The starting design is an antibody Fv set against the peptidase M15A C-terminal domain-containing protein from Jonquetella.

Target: MTLVISDGMSKSAALAVSPACPCCGLDLTAPELDAAVKKLWERVGPLRITSGTRCPSHNRAVGGVPRSRHLRGRAVDVAADSGLLRAICRAAEECGFNQILPYQEKGYVHLGV

Starting design: VH: QVQLQESGPGLVAPSQSLSITCTVSGFSLTSKVVNWVRQPPGKGLEWLGMIFGLGNTAYNSALKSRLSISKDNSKSQVFLKMNSLHTDDTARYYCARNEKWTMGYWGQGTTLTVSS VL: DIVLTQSPASLSASVGETVTITCRASGNIGGRLAWYQQKQGKSPQLLVYYTFMLEDGVPSRFSGSGSGTQYSLKINSLQPEDFGSYYCQHLSGSSTTFGGGTKLEIK

A model of the two together, with the target as the first chain:
């Protein structure tokens, strides 16, 4: 469990299935996201997760939209070459992701729950 | 019921190859990860590798050059092959299915003795 | 890759005592640590997952704790059936590693 916000109490085990915000260490990974990422991992193997939780300032810095699911720990960006990227997108539909936004020319897919 | 059962040759000479089969039931190999783990007599657990739903694999880096894991989804079987056997490959070999980012379901294991 | 250093390597204790086994990771593992019990001649059995979650059927005298790089398994009021070997384990997404084990002897 990664607790990056508070020293006082652990409310839930924030499992390190996606990276914390690189600027401040914030990690809001939702249980639903953790479960979906695990199902995806079981099907396709190791995941190159390049982005998870973003704080508001980091989200703006990377060009994220104001209501990005990354702000709530409900999205990951996964990098892959074109063959694996197609397999990830196909498998993600069965894993509980309801937001699947591939950026093939940039080599990643945004996955949200 | 999730079950895993290993079967293998029992005794093999040095320099030969090993093939061990893990037969599974109660789940699909297309959606679950299966691991191979061994334990030499009187020693600890050593992870060998795992196979994912798509059939891609990951291996213990120290043993990677000698290991091959494959599967047959339709027969519910996972295969461990190991080349160039040494006497220190003598161990009990287990297959185990991942659960909760851990190995929640284990076979009973099968013993391999490598001896001339 | 993550290396797990488990201590002590062996431990003797009497029935009714409380013991603690530690597992130190070479880097932050984010609470993805499991504990297994292995009785002689048997397959390993999962005791604890996610650092502190007890697997179904595991007695409440077992508890796990830790964060970052330091983790522990505590066994309160040891029973005769608790002797055996204990292993910690971490899965990194691309590899798995076990600690070296702790042999618990009841005396």

Numbering runs sequentially along each chain; binder residues carry VH or VL, and unmarked residues are the target's. The Fv surrounds the helical W41 with VH V33, M50, F52, N98 and W101, and VL L91 and G93. CDR-H2 hydrogen-bonds to the backbone from E42 to V44, VH K32 forms a salt bridge with E42, and VL reaches the loop at L15 and A16.

The structures and the effect of every swap are computed predictions, not measurements.

## VH V33P and L54F

Is this design an improvement on the parent sequence? It is a predicted regression. VH P33 still meets W41 and E42, and VH F54 adds packing on R43, A87 and A91, but the pose shifts and VL Y50 leaves L15. A broader contact need not mean a better fit.

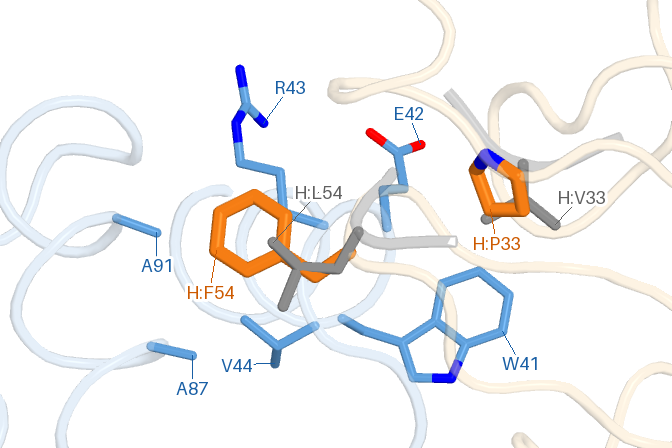
VH L54F and V33P beside W41, E42, R43, V44, A87 and A91, with old side chains gray, new ones orange and the target blue. Each close-up shows one of several predicted models, with close polar atoms joined by dashes; the discussion ignores those that don't recur across predictions.

## VH F52I and VL G30Y

How do these swaps alter the interaction? The predicted interaction is greatly diminished, with no reliable pose. VH F52 lies against W41, G45 and P46, and branched isoleucine may poorly replace its flat ring. Tyrosine also adds bulk where VL G30 only grazes A14 and A16.

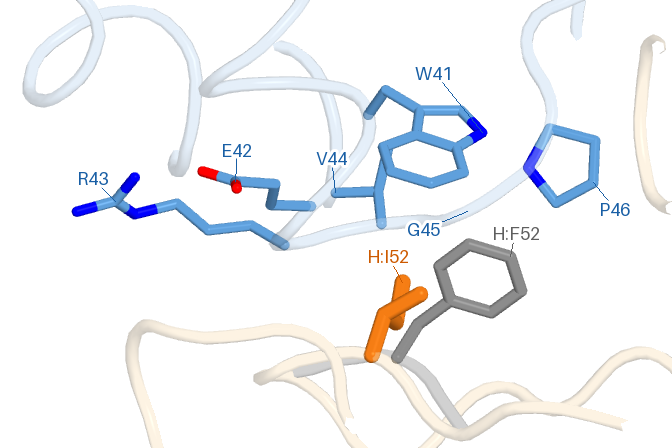
VH F52I, laid onto the parent's pose, near W41, G45 and P46.

## VH G53E and W101Q

Are these swaps likely to harm binding? Yes, severely: the prediction finds no convincing placement. VH G53 bonds backbone to backbone with E42 and R43, probably leaving little room for glutamate. Glutamine, meanwhile, removes the large ring that VH W101 spreads over V17, K38 and W41.

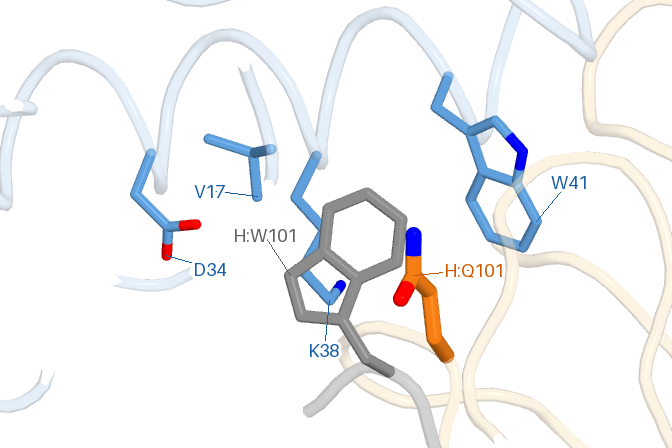
VH W101Q, laid onto the parent's pose, near V17, K38 and W41.

## VH F52Y and VL S94M

Would these swaps leave binding unaffected? No, predicted binding drops. VH Y52 keeps the ring's contacts and VL M94 still touches P46, but VH M50, VH N98 and VL L91 all lose W41. That loosened packing may explain the drop, though neither swap is isolated.

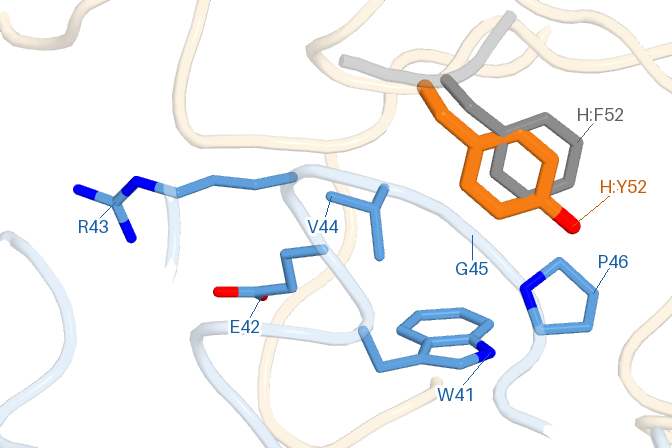
VH F52Y near W41, G45 and P46, with the old binder laid onto the new pose.

## VH S31K and VL Y50Q

Does this design recognize the target better? Yes, predicted recognition improves. VH K31 rests on R43, which serine only brushed, despite their like charges. VL Q50 retains L15, VH W101 and VL R32 join it there, and VH F52 gains E42. The adjusted pose seems to pack better, and both swaps enter the parent sequence.

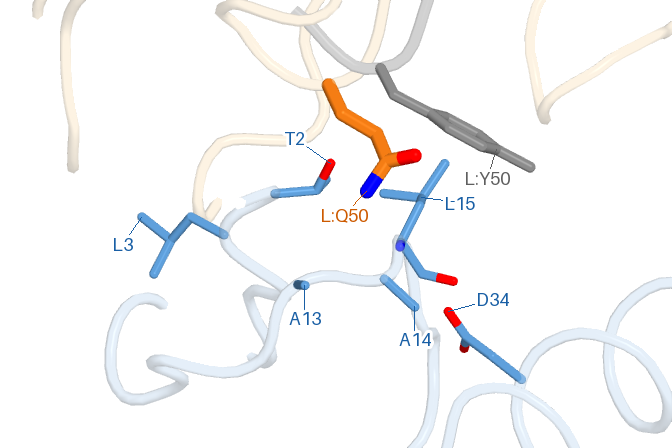
VL Y50Q near A14, L15 and D34.

## VH L54W and VL F52L

Would these swaps be worth keeping? Not especially; predicted binding barely changes. VH W54 preserves the backbone bond to R43 and reaches L84 and A87, while VL L52 finds M9. Losses may offset this, as VH F52 leaves E42 and VL R32 leaves L15.

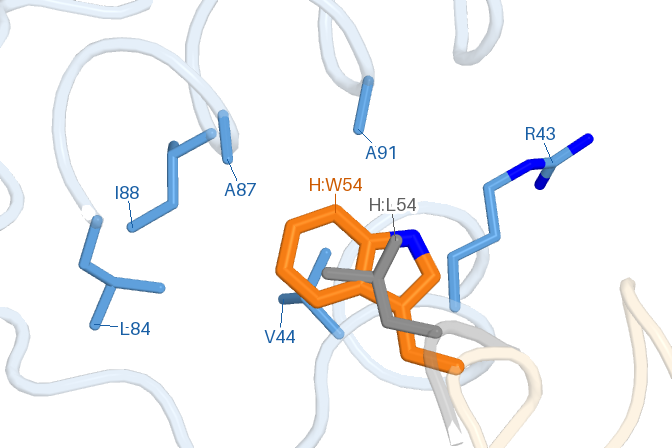
VH L54W near R43, V44, L84 and A87.

## VL F52L and G93L

Is this pair a step forward or back? Neither; it is predicted to perform on par. VL L93 keeps its backbone bond to W41 and adds L15 and P46, but VL Q50 and S94 give up those same partners. VL L52 makes no lasting contact this time.

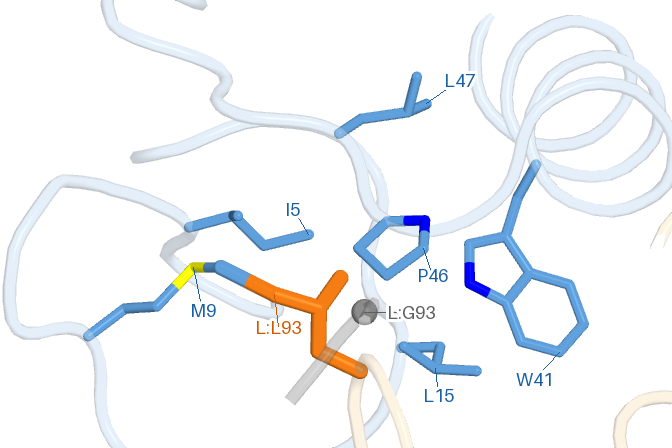
VL G93L near L15, W41 and P46.

## VH K32R and VL L91I

What happens to the interaction here? In the model, it is about as strong as before. Arginine preserves VH K32's salt bridge with E42 and its proximity to the like-charged K38. VL I91 loses W41 and several contacts with L15 disappear, apparently at little cost.

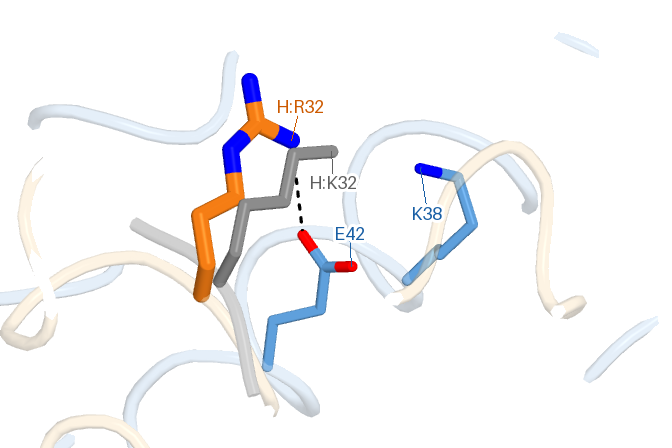
VH K32R beside K38 and E42.

## VH V33K and N56I

Is harm to binding likely? Yes, a large loss is predicted, and no pose is trustworthy. Lysine puts a long, charged chain where VH V33 nestles against W41 and E42. Isoleucine cannot make the side-chain hydrogen bond from VH N56 to V44's backbone. Either could be responsible.

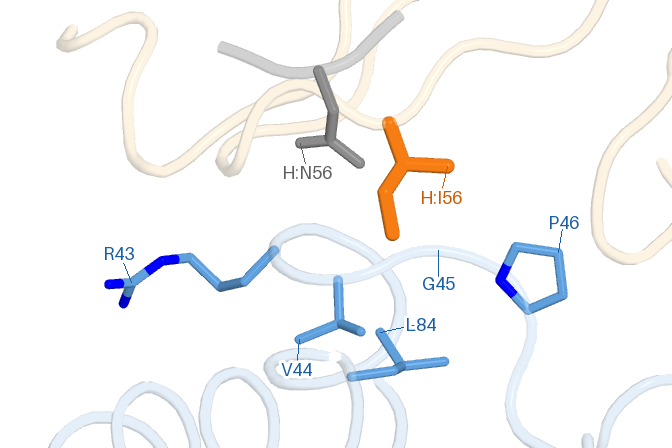
VH N56I near V44, G45 and P46.

## VL R32K and S94A

Is it true that binding stays as it was? Yes, predicted binding is essentially unaffected. VL K32 gives up arginine's contact with L15 and just skims V17, while VL A94 still meets P46. Neither that L15 contact nor the serine hydroxyl appears essential.

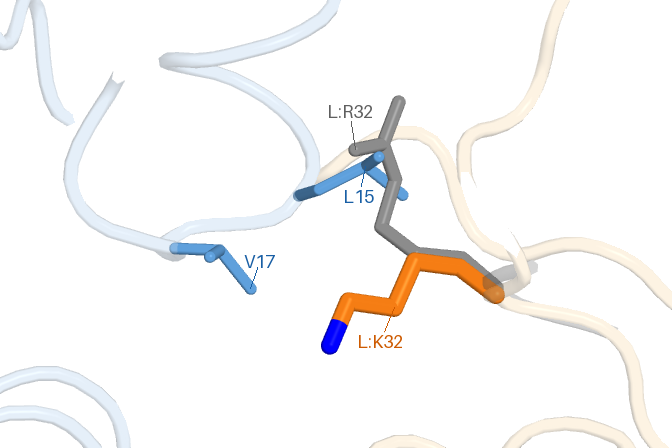
VL R32K near L15 and V17, with the old binder laid onto the new pose.

## VH F52L and L54P with VL N28I

Do these swaps improve recognition? No, predicted recognition worsens sharply, leaving no dependable pose. VH position 52 again loses its ring, and proline removes the amide hydrogen at VH position 54, whose backbone bonds to R43. VL N28 hardly reaches D7 and G8, so the VH swaps are the likelier culprits.

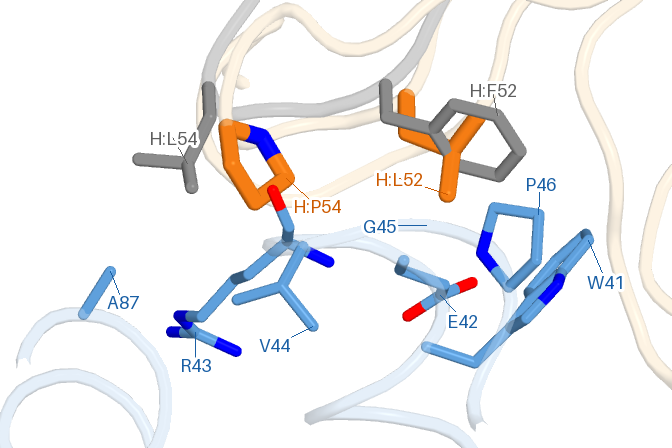
VH F52L and L54P, laid onto the parent's pose, near W41, R43, V44 and P46.

## VH L54I and VL L91H

Would adopting this pair help? Not noticeably; modelled binding holds level. VH I54 keeps the backbone bond and packs against R43 and V44, so another hydrophobic side chain seems acceptable there. VL H91 loses W41, again suggesting that VL L91's contact is dispensable.

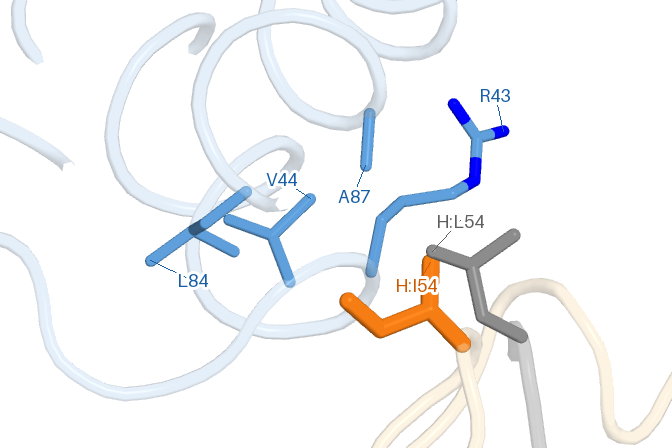
VH L54I near R43, V44, L84 and A87.

## VH L54D and VL G31Q

Is this design an improvement or a regression? A large predicted regression, without a credible pose. Aspartate brings charge to where leucine covers V44, which probably costs hydration with little return. VL G31 has no steady partner, but replacing glycine could disturb its loop.

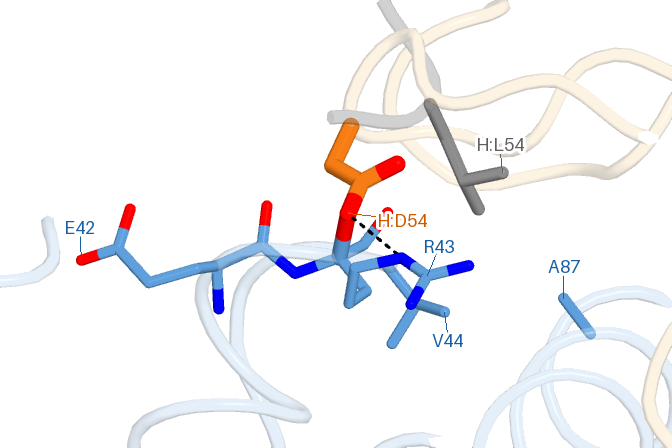
VH L54D near R43, V44 and A87.

## VL L91D and G93T

How does the interaction respond? Its predicted strength hardly moves. VL D91 drops away from W41, while VL T93 keeps the backbone bond and adds packing on that ring. The bond survives with glycine, leucine and threonine, as suits a main-chain contact.

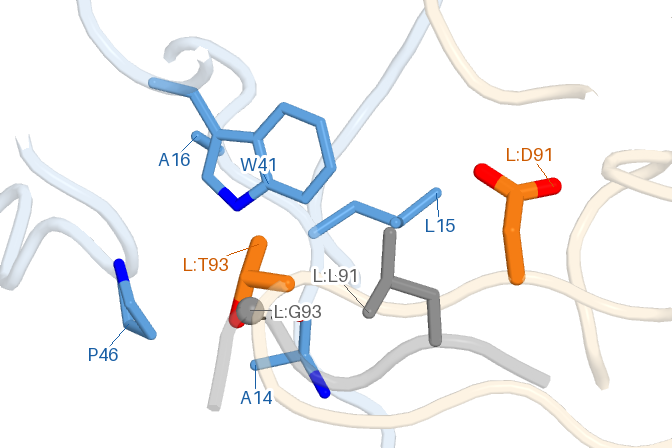
VL G93T and L91D near L15, W41 and P46.

## VH F52Y and VL R32E

Are these swaps likely to be harmful? No, they are predicted to be beneficial. VL E32 trades packing on L15 for a salt bridge with K38, despite the nearby acidic D34. VH Y52 still covers W41, G45 and P46. Since that tyrosine also appears in a weaker design, the charge reversal is the more plausible cause, though unproven. Both swaps join the parent sequence.

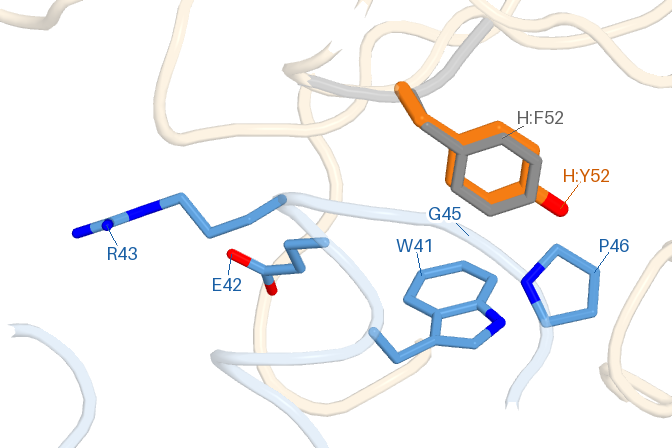
VH F52Y near W41, G45 and P46.

## VH N98T and K100R with VL S92N

Would these swaps leave binding unchanged? No, predicted binding rises. VH T98 packs on W41 as asparagine does, VH R100 remains at the fringe of K38 and E42, and VL N92 only brushes A14 and L15. The pose shifts, but the contacts do not explain the gain. All three are carried forward.

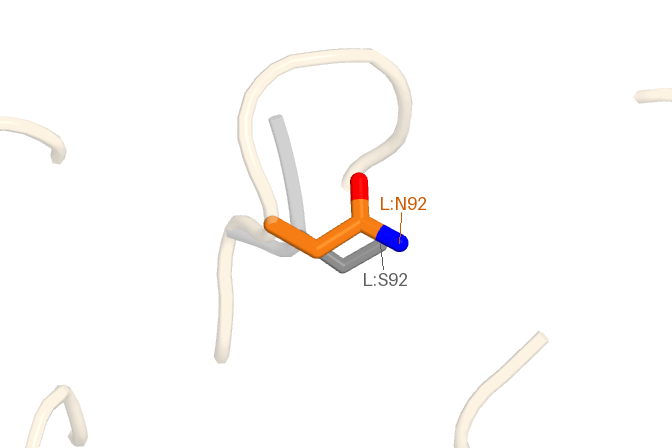
VL S92N, with the old binder laid onto the new pose and no target residue close enough to draw.

## VL G30F and Q50F

Do these rings improve recognition? No, predicted recognition is far worse. VL F30 gains K11, but VL Q50 hydrogen-bonds to D34 in the current parent sequence, and phenylalanine finds no stable contact in its place. That lost bond may matter, as may bulk replacing a loop glycine.

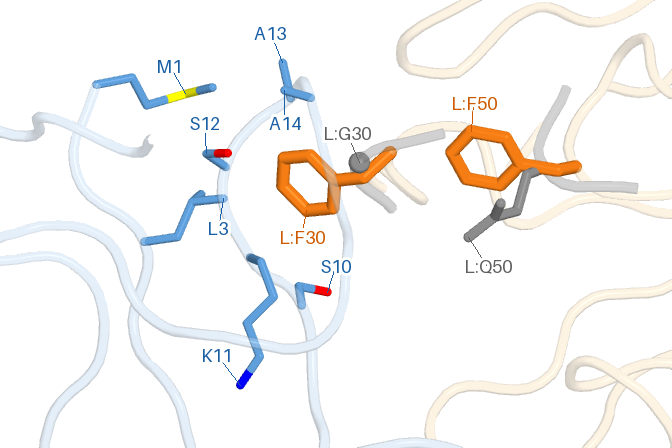
VL G30F and Q50F near S10, K11 and A14.

## VH M50T and N56D with VL I29Y

Would this set be worth keeping? No, predicted binding declines steeply. The Fv adopts a different pose: VH T50 loses W41, VH D56 abandons V44's backbone for P31, and the previously idle VL position 29 meets E42. Shortening methionine and removing asparagine's hydrogen-bond donor may both undermine the original fit.

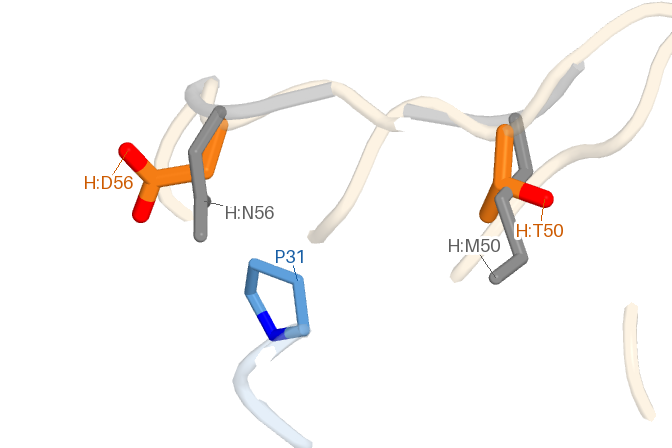
VH N56D and M50T, with P31 drawn and the old binder laid onto the new pose.

## What the target asks for

The best design carries VH S31K, F52Y, N98T and K100R with VL R32E, Y50Q and S92N. Its predicted binding is far better than the start's, and its modelled interface is confident.

Final design: VH: QVQLQESGPGLVAPSQSLSITCTVSGFSLTKKVVNWVRQPPGKGLEWLGMIYGLGNTAYNSALKSRLSISKDNSKSQVFLKMNSLHTDDTARYYCARTERWTMGYWGQGTTLTVSS VL: DIVLTQSPASLSASVGETVTITCRASGNIGGELAWYQQKQGKSPQLLVYQTFMLEDGVPSRFSGSGSGTQYSLKINSLQPEDFGSYYCQHLNGSSTTFGGGTKLEIK

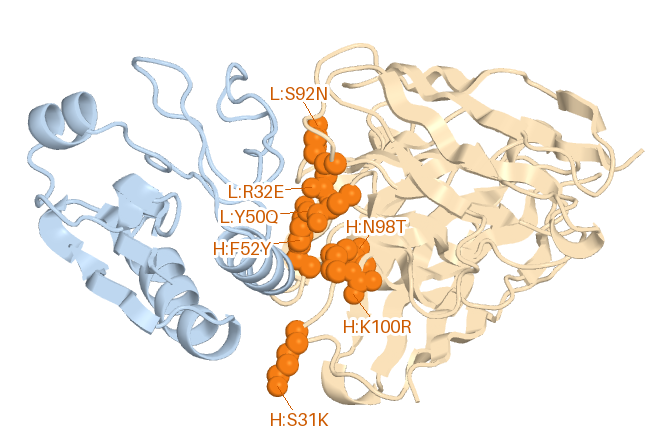
The final complex, with the target pale blue, the binder pale orange and side chains that differ from the start as orange spheres.

The predictions favor enclosing W41 with aromatic rings at VH 52 and 101, supported by VH V33, M50 and T98. They favor a CDR-H2 that can bond to the backbone from E42 to V44, with glycine at VH 53, a hydrophobic side chain at VH 54 and asparagine at VH 56. Around this core, they favor a positive VH 32 for E42, a negative VL 32 for K38 and glutamine at VL 50 for D34. VL 91 and 93 tolerate variety.

Since the swaps come in groups, blame for any one is inferred. Still, the predictions argue against removing either central ring, shortening VH M50, putting charge at VH 33, 53, 54 or 56, placing proline at VH 33 or 54, and enlarging the glycines at VL 30 and 31.